The target was a non-specific protein-tyrosine kinase from Lachnospiraceae, possibly just one domain of it.

Target sequence: MKKLDIYKSHNYVLNDAFDQSVMNIHILKKQNGYKSFAICGCEAGDGSTTVAINLAASLATSGWKTILVDGDMRKNNRYKRLNESVSEGLSDYLMNRVRLEDVIYETTTENLYYLPCGELIDNPVRLLCSDKMNTVKETLNNGYDFIIYDMPAVHAAMDAEVVAVTVDAVILVSSIGKTTKKRLVAAANALTGVKANLIGTIVNKVDMKQYADFHGDYDYFQNERYIKNKSKKSSIK

Starting minibinder sequence: DDWERFVRFVFRVRRELKEAGYEFEPFALLNFQGKTKNTIYLKASLFIALKDPKGKVYRYKFDFPLTVNAN

Predicted starting complex, target first:
Amino acid sequence: MKKLDIYKSHNYVLNDAFDQSVMNIHILKKQNGYKSFAICGCEAGDGSTTVAINLAASLATSGWKTILVDGDMRKNNRYKRLNESVSEGLSDYLMNRVRLEDVIYETTTENLYYLPCGELIDNPVRLLCSDKMNTVKETLNNGYDFIIYDMPAVHAAMDAEVVAVTVDAVILVSSIGKTTKKRLVAAANALTGVKANLIGTIVNKVDMKQYADFHGDYDYFQNERYIKNKSKKSSIK
Amino acid sequence: DDWERFVRFVFRVRRELKEAGYEFEPFALLNFQGKTKNTIYLKASLFIALKDPKGKVYRYKFDFPLTVNAN
């Protein structure tokens, strides 16, 4: 079986953030039995796929059998998620064209498996609500320690909400400088409104373009309340 | 407002790191603590890293409460 090469980050800040995320997720599994997680952005382009890949890879390299599921089957989505092309996946199983085991791929990351989105379709919500999708969820829950669903943005489609009600927890991804506070609160309300278990928000990136003229009170956030873990050899200023 | 101050701080840190020649973008985890209709209550962890001229990496984590009010 061909092993897929999943693109992942190699920087210290992201590594530290995802190490913390893995620790938090391990605690939830131990205390509450949580296994399945949906990752979705507030807006399209908020970087939820990058977060989903890095989280799944971090869980896998920590020794947990983990599957990353590409839940974005929409026809007008042109984003690439892997360095390699694959043709069949989740949508093809849901449409009775393939067996599920034949579209789950090993990756070059030990313990990490991948279920690609498959053939792109116009309106996947019906498939996401289907009995075959319930079979996917049950099969993956029985076969893996962690299941990470990479979903479209909340404000772009209902797909994330549909999956969110069936997973143990949801992580919302936002981009400072693109996602407004109103849109962030609205996305959180949409998820909690369908009784999804929203456990956190990840800020994926900072966009300075919208804040180019910003001259805020820098000193407010430099007080001891907001600056606690300094290296003995460095100062930001 | 608390969210706006957080955003200003992250942008200022990013700018100063870039001006100092450091390549590591700041990153934040915002843990959900609760909400009302218009407000999200969070516990924030902000991660940064610095590299000195000799290549030694210094890592920082800042933990603080954070409120997002839509109004």

The structures and binding effects described here may be plausible, but they were computed, not measured.

## Mutant 1: F27M and F32L

Both replacements were in the binder's first strand. Phe27 lay against target Leu14, Ala17, Phe18, Ile202 and Asn204, while Phe32 touched target Leu198 and Ile199 and paired with the Ile199 backbone.

The mutant was predicted to bind more tightly than the starting design and became the parent. Met27 kept all its neighbours except Asn204, and Leu32 kept Leu198 and the backbone hydrogen bond. Binder Lys35 shifted its packing from target Asn189 to Ala188. Slimmer hydrophobic side chains may have let the strand settle more comfortably, though neither replacement was tested alone.

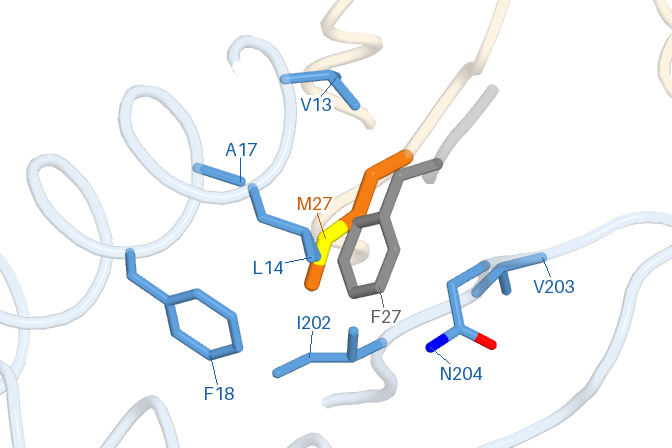
F27M, with the old side chain in gray, the new one in orange and target residues including Leu14, Ala17, Phe18 and Ile202 in blue. The close-ups each come from a single predicted structure, whose polar contacts are dashed; the description keeps to bonds found in a majority of the models.

## Mutant 2: R59Y and V68W

In the binder's third strand, Arg59 formed a salt bridge with target Asp16, and Val68 rested on target Lys181 and Leu184.

By the model, this mutant was far less likely to bind, so the parent stayed. It could not be placed reliably on the target, leaving no new contacts to interpret. Tyrosine lacks the charge for a salt bridge, and tryptophan may have been too bulky for the valine's site. Either or both could have been responsible.

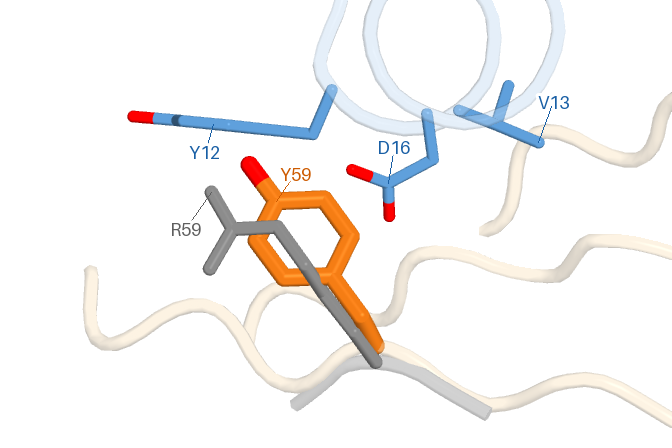
R59Y laid onto the parent's pose, beside target Tyr12, Val13 and Asp16.

## Mutant 3: L42Y

Leu42, in the binder's second strand, made no consistent contact with the target.

Tyrosine here was predicted to boost binding greatly, and it was carried forward. Tyr42 lay against target Thr201 and hydrogen-bonded to it. The likely reason was reach combined with polarity: the ring could span a gap that leucine did not, presenting a hydroxyl to a polar partner. As the only replacement, it could take the credit.

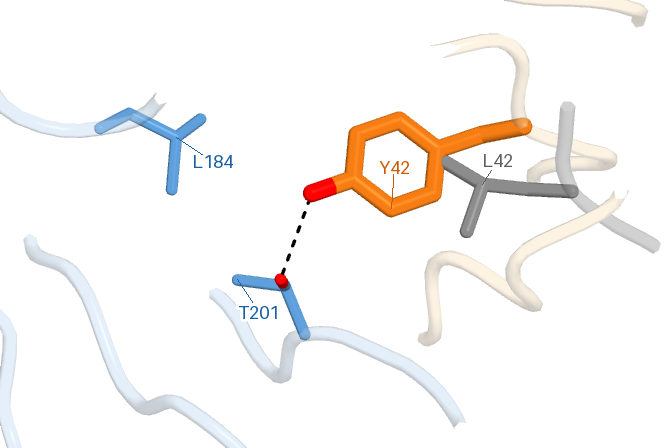
L42Y with target Leu184 and Thr201.

## Mutant 4: R5W and R15Q

On the binder's helix, Arg5 leaned on target Tyr220, and Arg15 only grazed target His215.

Predicted binding was about the same, and the parent was kept. The binder shifted on the target, with Gln15 meeting target Met208 and Trp5 finding no lasting partner. The gain and loss may have offset each other.

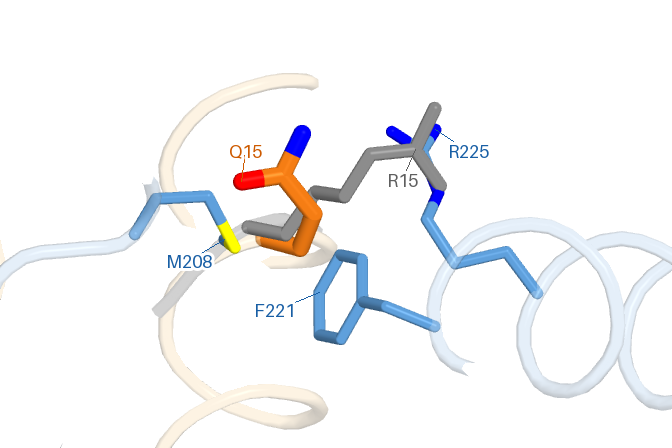
R15Q with the parent laid onto the new pose, near target Met208, Phe221 and Arg225.

## Mutant 5: N38L

Asn38 sat in a binder loop, at the fringe of target Val185.

The replacement was predicted to be harmless but no help, and it was not retained. Leu38 also just brushed Val185, and binder Asn69 lost its backbone hydrogen bond to target Lys181. Leucine suits a valine neighbour chemically, but this position probably lay too far out to bury it.

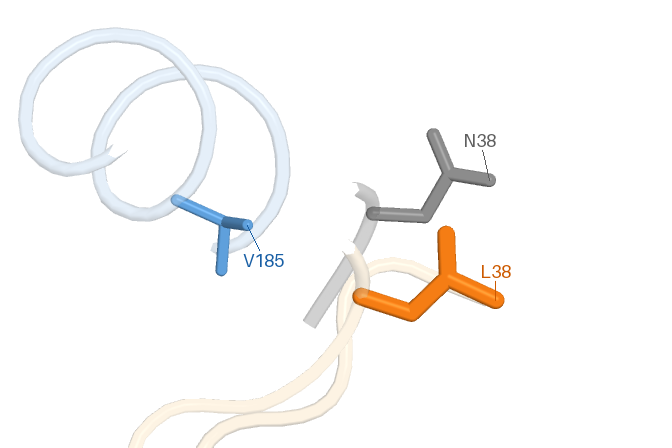
N38L next to target Val185.

## Mutant 6: F11V and L17A

Both positions were on the binder's helix. Phe11 spread across target Ile176, Gly177, Val206, Met208, Tyr211 and Phe214, whereas Leu17 had no regular partner on the target.

Together the replacements were expected to help, and this mutant became the parent. Val11 covered only Met208, Tyr211 and Phe214, but binder Arg15 gained a hydrogen bond to the target's Phe214 backbone, and binder Phe64 reached target Phe221. Trimming the helix may have let the surrounding surfaces fit better. Ala17 still stayed clear of the target, although an indirect contribution could not be excluded.

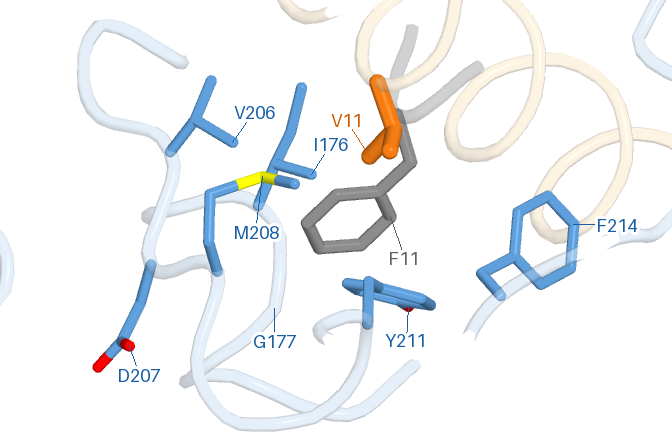
F11V among target residues including Ile176, Val206, Met208, Tyr211 and Phe214.

## Mutant 7: E23D

Glu23, in the binder's first strand, had no persistent contact with the target.

Shortening it left modelled binding essentially unchanged, and the parent stood. Asp23 did not engage the target either, though binder Arg12 lost contact with target Tyr218. Keeping the same charge at an unengaged position presumably altered little.

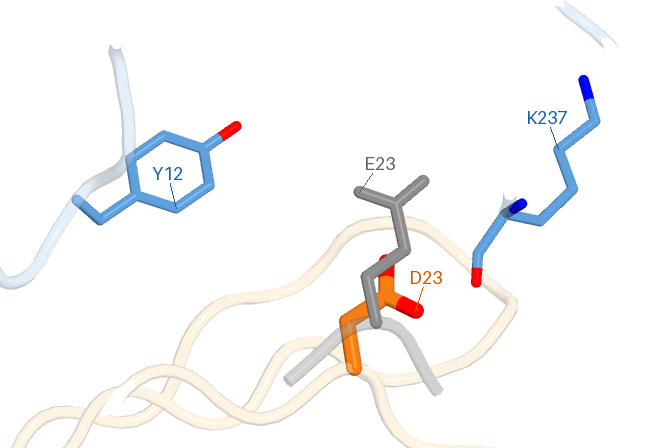
E23D with target Tyr12 and Lys237.

## Mutant 8: D1S

Asp1, at the binder's N-terminus, formed a salt bridge with target Lys181.

The serine mutant was about as likely to bind, by the model, and was set aside. Ser1 made only glancing contact with Lys181. Salt bridges at mobile chain ends often contribute little because water competes for both charges, which may have been the case here.

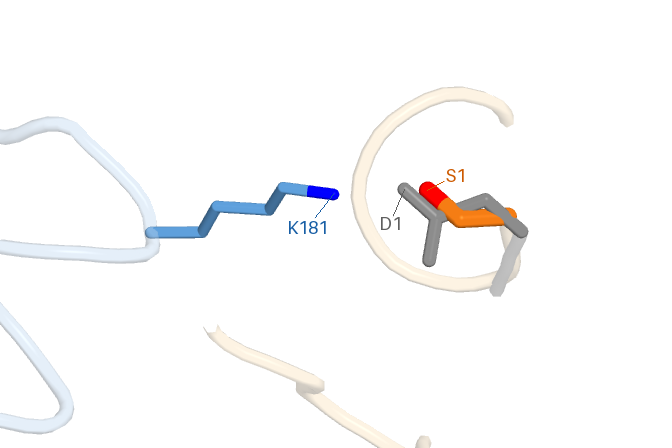
D1S beside target Lys181.

## Mutant 9: R15M and Y42M

Arg15 on the binder's helix hydrogen-bonded to the backbone of target Phe214. Tyr42 in the second strand both touched and hydrogen-bonded to target Thr201.

This mutant was predicted to bind more weakly and was dropped. Met15 lay against target Met208 and Phe214, while Met42 scarcely reached Thr201. The pose moved, and binder Arg5, Arg8 and Phe9 lost target Tyr220, Phe214 and Phe221, respectively. Neither methionine reproduced the old hydrogen bond. Given mutant 3, losing Tyr42 was the likelier cause, but R15M could have contributed.

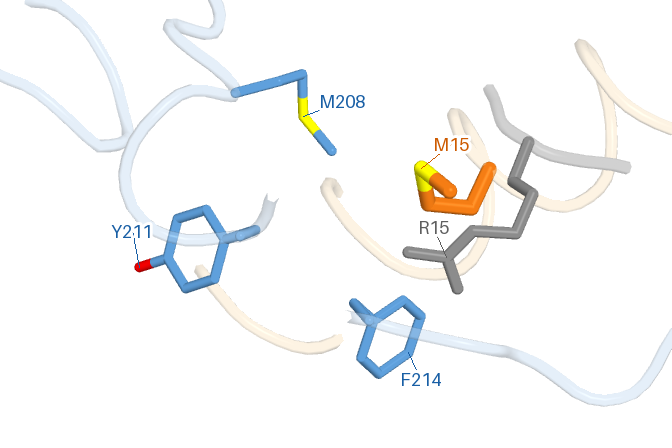
R15M with target Met208, Tyr211 and Phe214.

## Mutant 10: V68M

In the current parent, Val68 of the third strand touched target Lys181.

Methionine was expected neither to help nor to hurt, so valine stayed. Met68 reached target Leu184 as well as Lys181, and binder Glu4 gained a salt bridge to that lysine. Meanwhile, binder Arg5, Phe9 and Ile40 lost target Tyr220, Phe221 and Leu184, respectively. The site apparently had room for a longer, flexible side chain, which left open whether it could hold the rigid tryptophan of mutant 2.

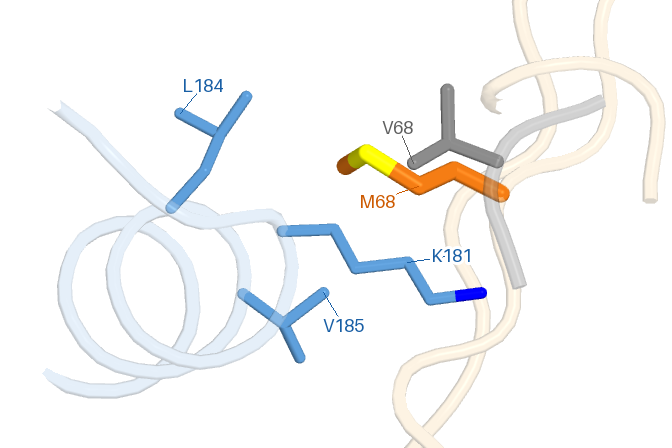
V68M near target Lys181, Leu184 and Val185.

## Mutant 11: L32V and F62A

Leu32, in the binder's first strand, contacted target Leu198 and Ile199 and paired with the latter's backbone. Phe62, in the third strand, rested against target Ile227.

The model predicted little change in binding, and the parent remained. Val32 preserved the leucine's interactions, while Ala62 merely skimmed target Lys230. Binder Ser45 gained a hydrogen bond to target Gln20, and binder Ile40 and Phe64 parted from target Leu184 and Phe221. Valine favours strands, so it plausibly supported the same pairing, and the ring at position 62 seemed dispensable.

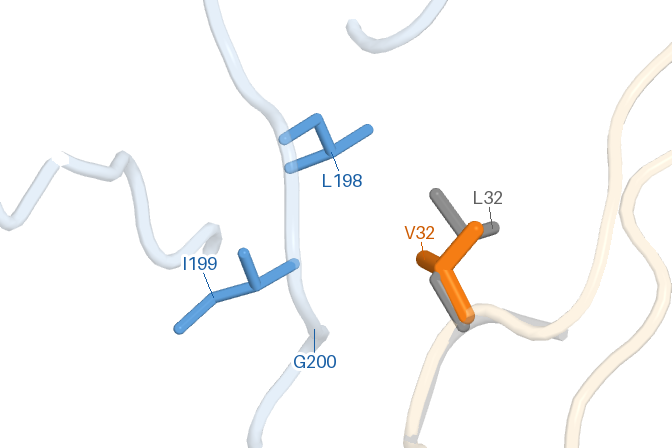
L32V alongside target Leu198, Ile199 and Gly200.

## Mutant 12: R14E and Y60F

Arg14 on the binder's helix lay across target Val206 and Met208. Tyr60 in the third strand made marginal contact with target Ser231.

Despite the charge reversal, predicted binding held level, and neither replacement was adopted. In a shifted pose, Glu14 formed a salt bridge with target Lys205, and Phe60 had no stable contact. Binder Phe6 and Pro26 gained target Val203 and Lys205, but binder Arg5 lost target Tyr220, and binder Val7 lost target Ile176 and Tyr211. The new charge pair may have come at the cost of helix packing.

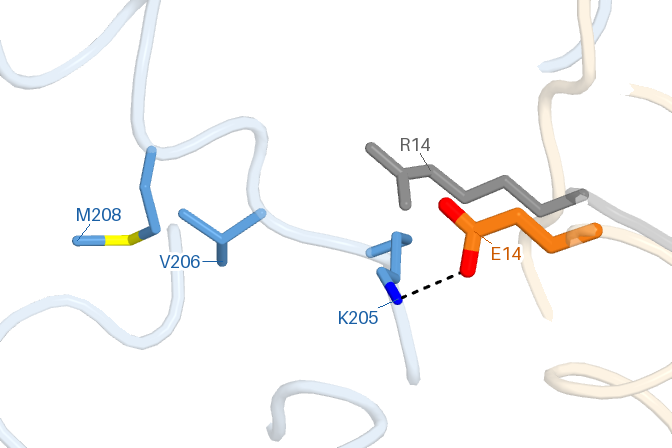
R14E with target Lys205, Val206 and Met208.

## Mutant 13: Y60F and N71H

Binder Tyr60 only brushed target Ser231, as the binder's C-terminal Asn71 did target Lys181.

The pair was predicted to be harmless, with no gain to carry forward. Phe60 settled against target Lys230, His71 remained at the edge of Lys181, and binder Phe64 lost target Phe221. Both positions were probably too peripheral to matter much.

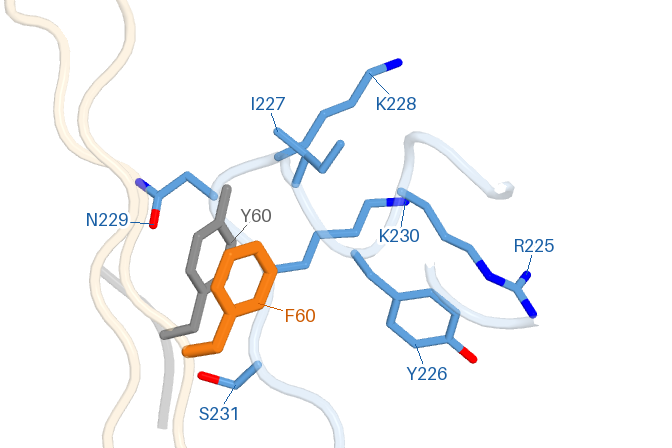
Y60F beside the target stretch from Arg225 to Ser231.

## Mutant 14: R14M

This replacement removed the charge of binder Arg14, which contacted target Val206 and Met208.

Computed binding hardly moved, and arginine was retained. Met14 touched the same residues. Binder Ala28 gained packing with target Val203, while binder Val11 and Met27 lost target Met208 and Asn204. Arginine had probably been using its aliphatic stem here, a role methionine could also fill.

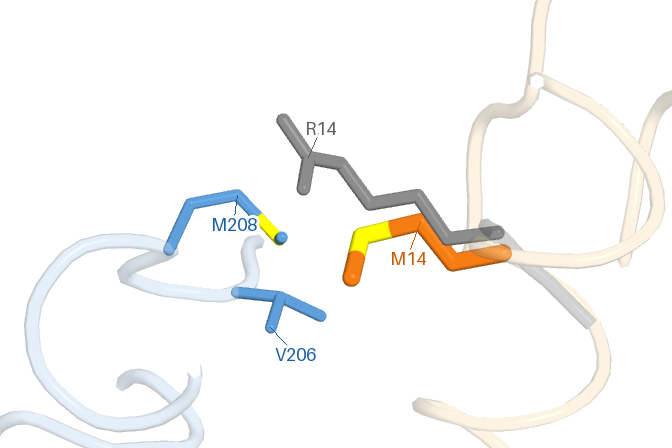
R14M against target Val206 and Met208.

## Mutant 15: R5K and F62Y

Arg5 on the binder's helix touched target Tyr220, and Phe62 in the third strand touched target Ile227.

The mutant was predicted to bind about as tightly as the parent, which was kept. Lys5 contacted target Tyr218 and Tyr220, and Tyr62 met target Phe221 and Glu224, hydrogen-bonding to the latter. Binder Arg12 gained a salt bridge with target Asp219, and binder Val13 and Ala49 reached target Tyr226 and Tyr12. These added contacts did not explain the flat result.

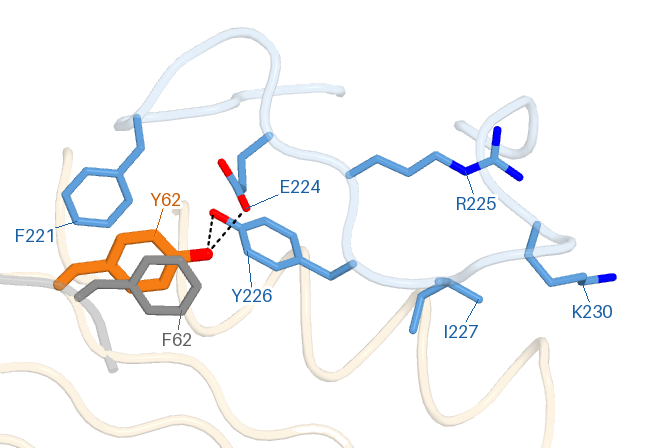
F62Y with target residues including Phe221, Glu224 and Ile227.

## Mutant 16: I40V

Ile40, in the binder's second strand, sat against Leu184 and Val185 on a target helix.

Valine was predicted to leave binding much as it was and was not taken up. Val40 kept Val185 but no longer reached Leu184, suggesting that this contact contributed little.

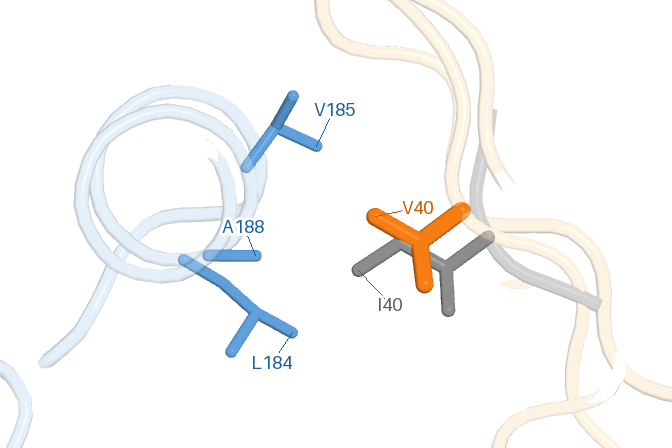
I40V near target Leu184, Val185 and Ala188.

## The best design and what the target favoured

Mutant 6 was the best overall. It carried F11V, L17A, F27M, F32L and L42Y and was predicted to bind far more tightly than the starting design.

Final sequence: DDWERFVRFVVRVRREAKEAGYEFEPMALLNLQGKTKNTIYYKASLFIALKDPKGKVYRYKFDFPLTVNAN

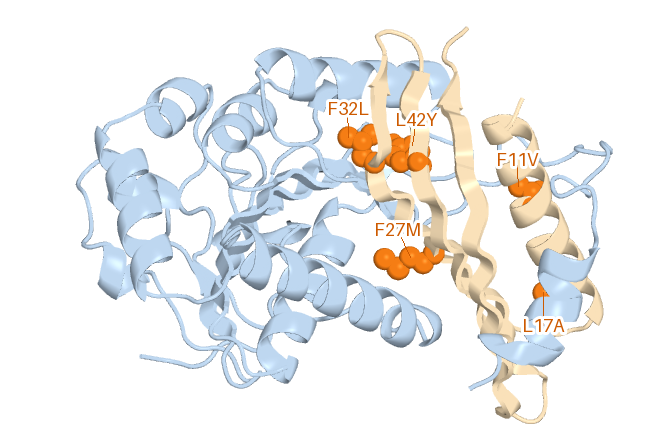
The final complex, with the target in pale blue, the binder in pale orange and side chains that differ from the start as orange spheres.

The predictions favoured a binder that paired a strand with the target's own, using the backbones of binder Ala28, Leu30 and Leu32 against target Val203, Thr201 and Ile199. Non-aromatic hydrophobic side chains at binder positions 27 and 32 were jointly preferred to phenylalanines. The clearest preference was for tyrosine at binder position 42, long enough to reach target Thr201 and able to hydrogen-bond to it.

On the binder's helix, the model favoured a compact valine at position 11, facing target Met208, Tyr211 and Phe214, together with alanine at 17. Binder positions 1, 14, 23, 38, 40 and 68 each tolerated a lone replacement with no predicted benefit, and extra contacts around position 62 brought none either.

The combinations to avoid, by the predictions, were R59Y with V68W and R15M with Y42M. Each replaced a side chain that made a polar interaction, so the cautious choice was to keep binder Tyr42 and Arg15, leave binder Arg59 opposite target Asp16, and use a modest or flexible hydrophobic residue at position 68.